How does a nanobody grip a surface that is greasy in one place and charged in the next? This site on SYNPCC7002_A1590, an uncharacterized protein from Picosynechococcus sp., sets leucines, prolines and aromatic rings beside a helix bearing lysine and arginine. All structures and binding effects here are computed predictions, not measurements.

Target sequence: MAIRFQALEVVALSVPEAPRPIQEYLQDIDCLVGAIADPERTEKIAPDQYQLKMRPIGFLDLYKFQPIVTLKIWCDRHYQVHIKSLDYQLRGLEPFMKGFKLDVTGRLQPIADEQEQWLLEGEADLQVKLELPPPLWFTPKALVKKTGDRLLREILQRIKGQLLDQLVRDYQVWANGTRENSACGDRLETHP

Starting nanobody: DVQLVESGGGLVQAGGSLRLSCAASGFTFSKYPMYWGRQAPGKGREWVSGINASGSETAYASSVKGRFTISRDNAKNTLYLQMNNLKPEDTALYYCAREIFTEDSLSFYWGQGTQVTVSS

The predicted pose of the binder on its target:
Amino acid sequence: MAIRFQALEVVALSVPEAPRPIQEYLQDIDCLVGAIADPERTEKIAPDQYQLKMRPIGFLDLYKFQPIVTLKIWCDRHYQVHIKSLDYQLRGLEPFMKGFKLDVTGRLQPIADEQEQWLLEGEADLQVKLELPPPLWFTPKALVKKTGDRLLREILQRIKGQLLDQLVRDYQVWANGTRENSACGDRLETHP
Amino acid sequence: DVQLVESGGGLVQAGGSLRLSCAASGFTFSKYPMYWGRQAPGKGREWVSGINASGSETAYASSVKGRFTISRDNAKNTLYLQMNNLKPEDTALYYCAREIFTEDSLSFYWGQGTQVTVSS
């Protein structure tokens, strides 16, 4: 029997004044990804595609697996950043991939208030569908769902915390650095 | 206090049989599904078999299906694993387990384990 887990997180953060506008920063997707994601676990694989190798996850003392997600990330003509999952795998859980589906969507946009102070508003929606593995067949489904939803929420909350802690600092360094070589976070490199 | 105490492990030749027992205390045994897991040297813990509270439904990992039989005696608060046609790959520390239910969390309570060693 299939079960679905989901989590939704929203964020709003104030953007400090700086010599270069936040909209220009958001167009440099490599800088943005470097501010939010771990550069040692993130690889740019196409002009708007990034592969994230997340930290290994343990579950029920029975499973250890590493999520690897390919995301399309782009800025539209209205300076809204979009995130959409394209592909996924769970290294270490290959036998359970048959019924597994993962869907990530997200956005981050600059909004000016009435006093022309800038805010970044964002949201991320993470949904997972899977077939229950045998160790959980005798477990009440409500408990399985609560546990899965909590795990997804914890993932999104860590990303939100990194965004709140790191993005504004990286923007300020980028906005106050040299114009030809901004000091944003680690640049993501494609393999030669 | 929940306690799960496994016994019945030992050294056995390939093709042989062993019967494991798990004595349960500190909870109403007949109300809970029960499980066997194992951990081979250098590997993570693996689920082996499960049985519902009444004993009417069982499940097995593909690697042991047809060779192992899980059973329970609710009057004696005891879980069993009959292991037949043992292979060297079955060498592991075998644990019994019970689910722990909380309002927003699910985990397993594992015993200390009993060693099974299958010689070729």

Numbering runs sequentially along each chain, without an antibody scheme. Each trial changes the binder and compares it with the reference, the best design so far.

Trial 1. Give a verdict on F101→P in CDR3: tighter, looser, or the same binding?

Prediction: Looser. F101 rests against target L143, whereas the proline cannot be placed with confidence. Proline offers less reach and restricts the backbone, either of which may unsettle the loop.

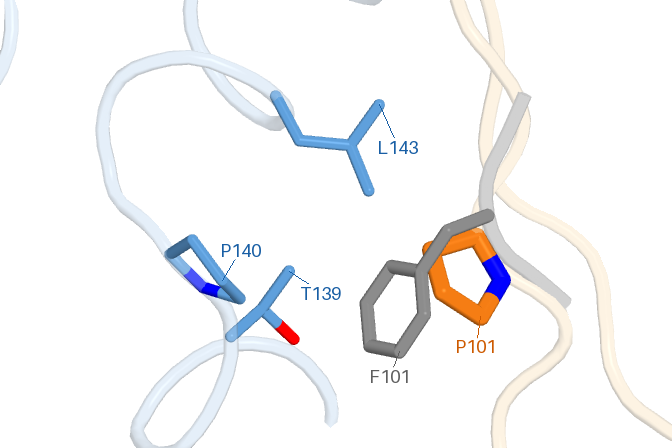
F101→P near target T139, P140 and L143, with the old side chain gray, the new one orange and target residues blue. Throughout, dashed lines are the polar contacts of just the one model drawn; the discussion ignores those that don't recur across predictions.

Trial 2. What's the binding verdict on L106→Q in CDR3?

Prediction: Indifferent, with no real change. Leucine touches target L60 and T139, while glutamine meets target F59 instead. Some contacts fade elsewhere, but binder F101 gains target V144 and T147, which may compensate.

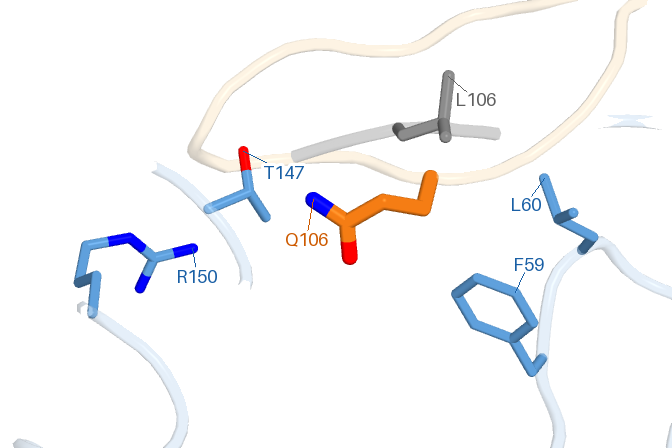
L106→Q near target F59, L60, T147 and R150, with the old binder laid onto the new pose.

Trial 3. Does F101→E improve binding to the target?

Prediction: No, it's roughly neutral. Glutamate keeps the contact with target L143, presumably through its methylene groups, and binder L106 also reaches that leucine. An aromatic ring appears dispensable here.

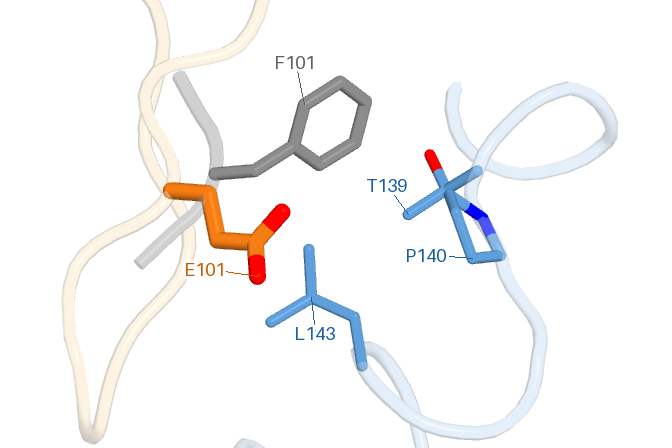
F101→E beside target T139, P140 and L143.

Trial 4. Is binding tighter, looser, or the same with P33→D in CDR1?

Prediction: Much looser. Proline lies against the ring of target F138. The aspartate's position is uncertain, so the explanation is an inference: a carboxylate that prefers water is a poor partner for an aromatic face.

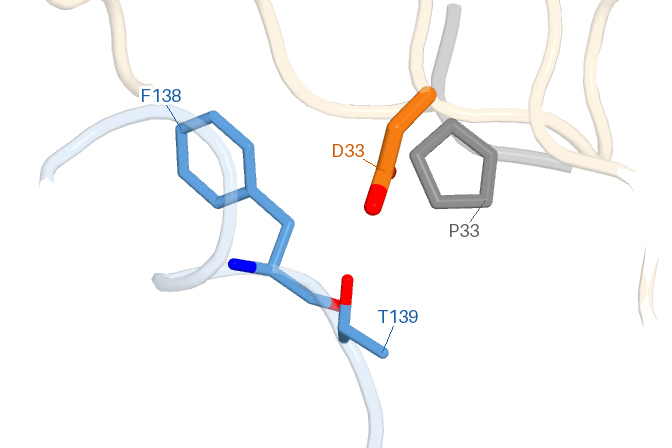
P33→D beside target F138 and T139.

Trial 5. What's the verdict on A59→V in CDR2?

Prediction: Unfavorable, with weaker binding. Alanine fits against target W137 and F138. Valine keeps both and adds target P134, but binder W47 loses that same proline, and binder R45 and F108 lose target L62 and P135, respectively. The branched side chain seems to crowd its neighbors.

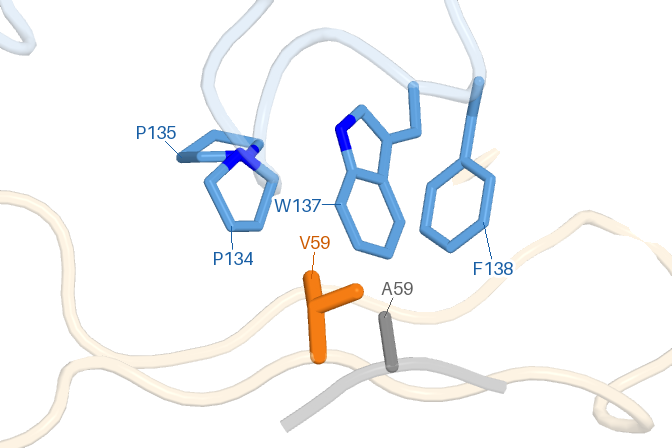
A59→V among target P134, P135, W137 and F138.

Trial 6. Does E57→G in CDR2 improve binding?

Prediction: No, it stays about the same. Glutamate leans on target F138, which glycine only grazes. That contact apparently contributes little.

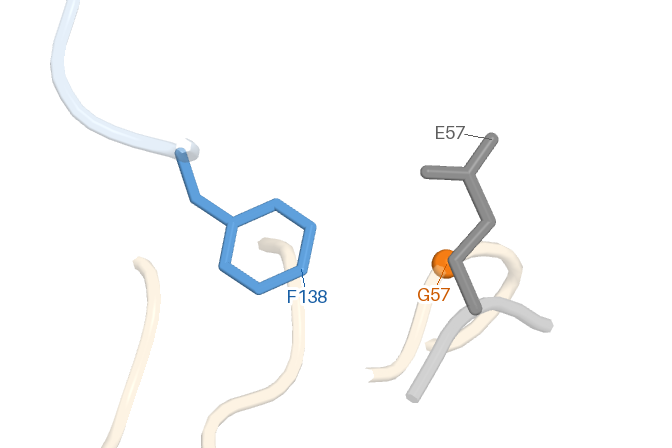
E57→G beside target F138.

Trial 7. Give a verdict on F101→G with F108→L, both in CDR3: tighter, looser, or the same?

Prediction: Looser. Glycine all but loses target L143, and position 108 trades target L62 and P135 for L60. Reduced nonpolar packing may outweigh a new salt bridge from binder D104 to target R150, though neither change can be blamed alone.

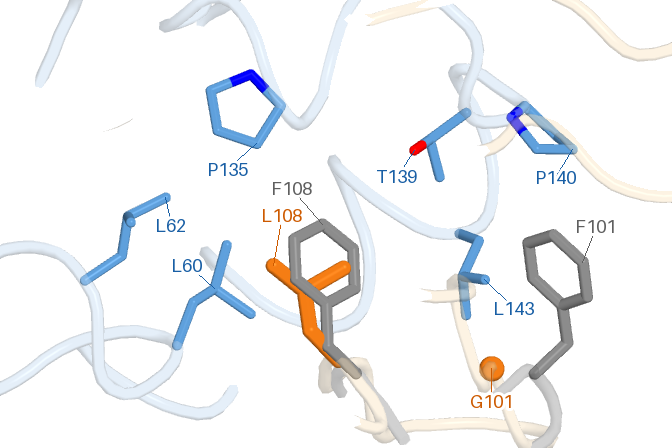
F101→G and F108→L with target L60, L62, P135, T139, P140 and L143.

Trial 8. What's the binding verdict on S105→Y in CDR3?

Prediction: No real change. Serine skims target T147 and R150. Tyrosine settles against that arginine, which also forms a salt bridge with binder D104. However, binder Y35 loses target F138 and binder F108 loses target P135, so gains and losses may cancel. The starting design is still the reference.

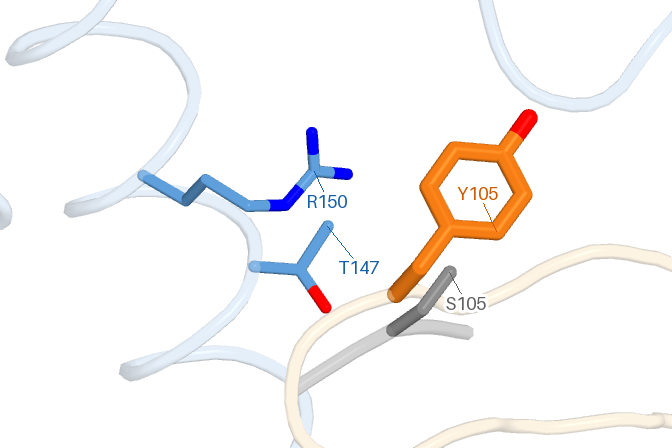
S105→Y near target T147 and R150.

Trial 9. Does T102→M in CDR3 improve binding to the target?

Prediction: Yes. Threonine scarcely reaches target L143, and methionine scarcely reaches target R150, so direct contacts do not explain the gain. The loop may sit differently, since binder F101 now meets target K146 and binder L106 meets target T147. This variant becomes the reference.

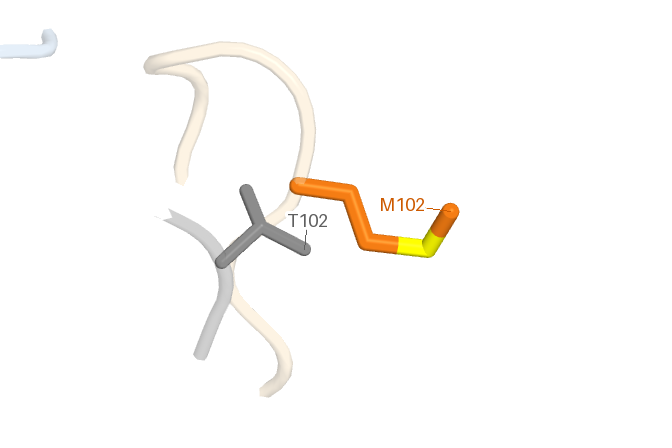
T102→M, with no target residue close enough to be drawn.

Trial 10. With M102 in place, does P33→D make binding tighter, looser, or the same?

Prediction: Much looser again. This time aspartate is modelled against target F138, as proline is, while binder A59 loses that ring and binder Y35 regains it. Contact alone seems insufficient, probably because shielding a charge from water is costly.

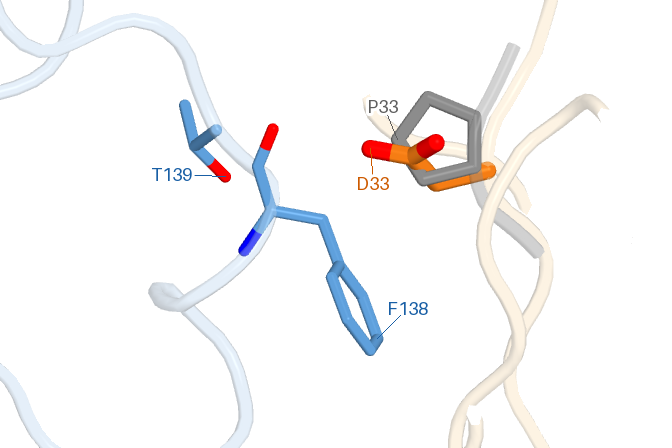
P33→D with target F138 and T139.

Trial 11. What's the verdict on M102→Q together with S105→M?

Prediction: Mildly favorable, with slightly stronger binding. Position 102 still only brushes target R150. M105 lies along target T147, R150 and L151, where serine makes little contact, and binder D104 gains a hydrogen bond between its backbone and that of target T147. A flexible nonpolar chain plausibly suits this helix, but the credit cannot be divided between the changes. Both enter the reference.

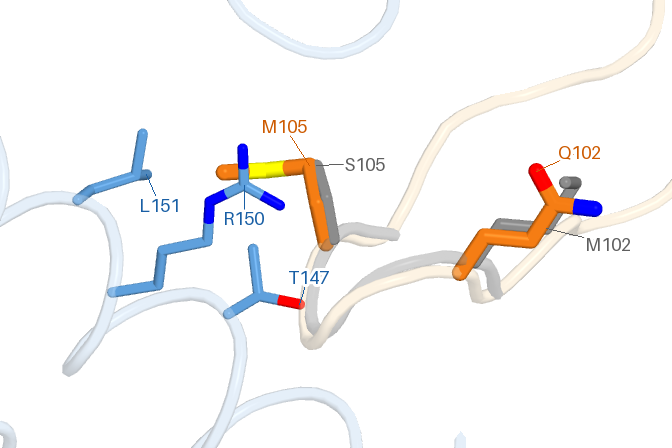
M102→Q and S105→M with target T147, R150 and L151.

Trial 12. Does E99→I with E103→D, both in CDR3, improve binding?

Prediction: No, the pair is roughly neutral. E99 touches target T139 and hydrogen-bonds to it, whereas isoleucine makes only glancing contact with target L60, L136 and T139. Position 103 keeps its backbone hydrogen bond to target R150 despite the shorter side chain. Neither change is kept.

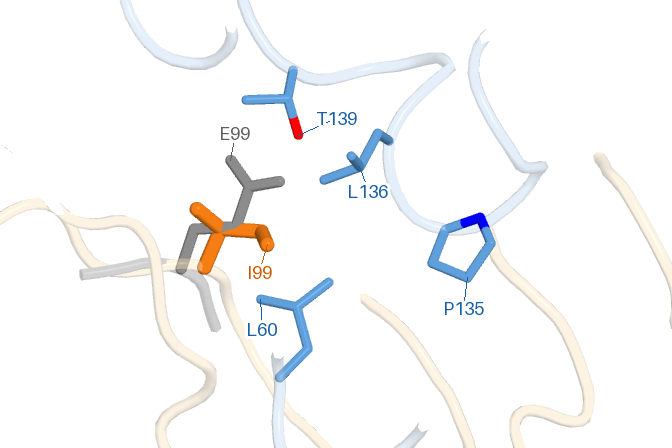
E99→I near target L60, P135, L136 and T139.

Trial 13. Give a verdict on E57→G in the present reference: tighter, looser, or the same?

Prediction: About the same. Contact with target F138 again nearly vanishes, now with no other contacts shifting. This supports the idea that the glutamate is dispensable, although the reference retains it.

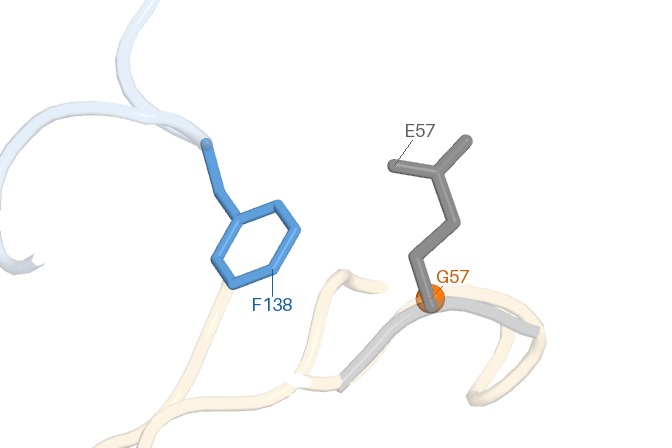
E57→G next to target F138.

Trial 14. What's the binding verdict on M105→D?

Prediction: Mildly unfavorable, with slightly weaker binding. Aspartate forms a salt bridge with target R150 but gives up methionine's packing against target T147 and L151, and nearby backbone hydrogen bonds rearrange. The charge pair apparently falls just short of repaying those losses, and M105 stays.

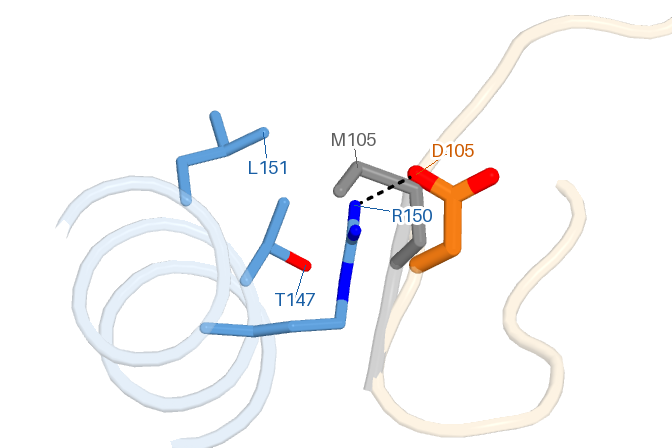
M105→D beside target T147, R150 and L151.

Trial 15. Does E99→L improve binding to the target?

Prediction: Yes. Leucine stays against target T139 while giving up glutamate's hydrogen bond. With target L60, P135 and L136 nearby, a nonpolar residue probably suits the surroundings better than a charge. Shape may matter too, since isoleucine makes poorer contact in trial 12, although E103→D clouds that comparison. L99 joins the reference.

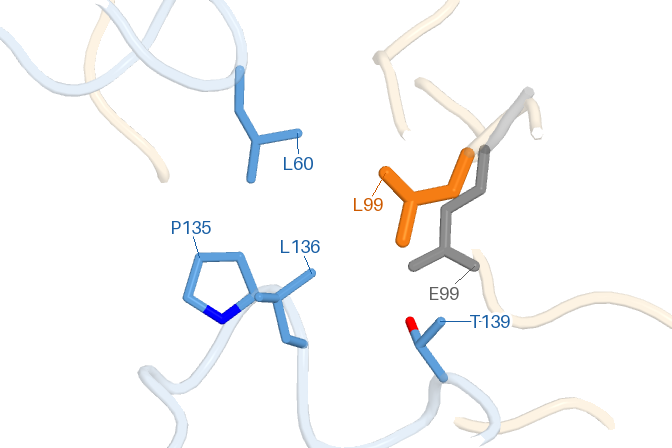
E99→L near target L60, P135, L136 and T139.

The best design of the series carries E99→L, T102→Q and S105→M. It is predicted to bind far better than the start, with moderate confidence in the modelled interface.

Final sequence: DVQLVESGGGLVQAGGSLRLSCAASGFTFSKYPMYWGRQAPGKGREWVSGINASGSETAYASSVKGRFTISRDNAKNTLYLQMNNLKPEDTALYYCARLIFQEDMLSFYWGQGTQVTVSS

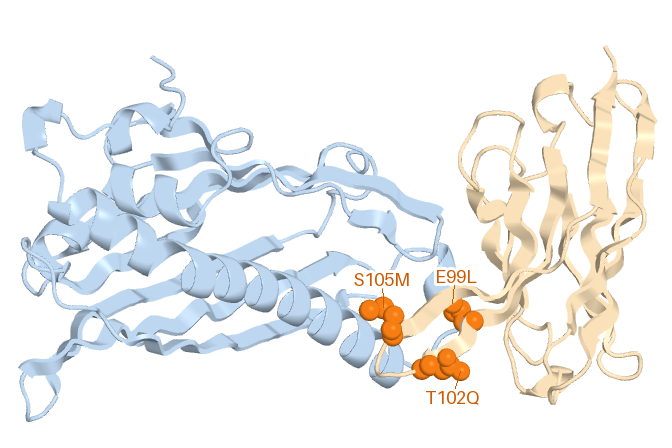
The whole final complex, with the target pale blue, the binder pale orange and side chains that differ from the start as orange spheres.

What does this target want from a binder? The predictions favor compact nonpolar residues against target F138: proline at binder position 33 and alanine at 59. Framework W47 and W110, with CDR3 F108, cover target L62 in the final model, though none is tested alone. Within CDR3, the predictions favor leucine at 99 against target T139 and, more modestly, methionine at 105 along the helix, beside backbone hydrogen bonds to target T147 and R150. Methionine or glutamine serves at binder position 102, for reasons the contacts leave unclear.

The binder tolerates glycine at 57, glutamate at 101 and glutamine at 106. The predictions argue most strongly against aspartate at 33. They also disfavor valine at 59, proline at 101, shrinking 101 and 108 together and, slightly, trading the packing at 105 for a salt bridge.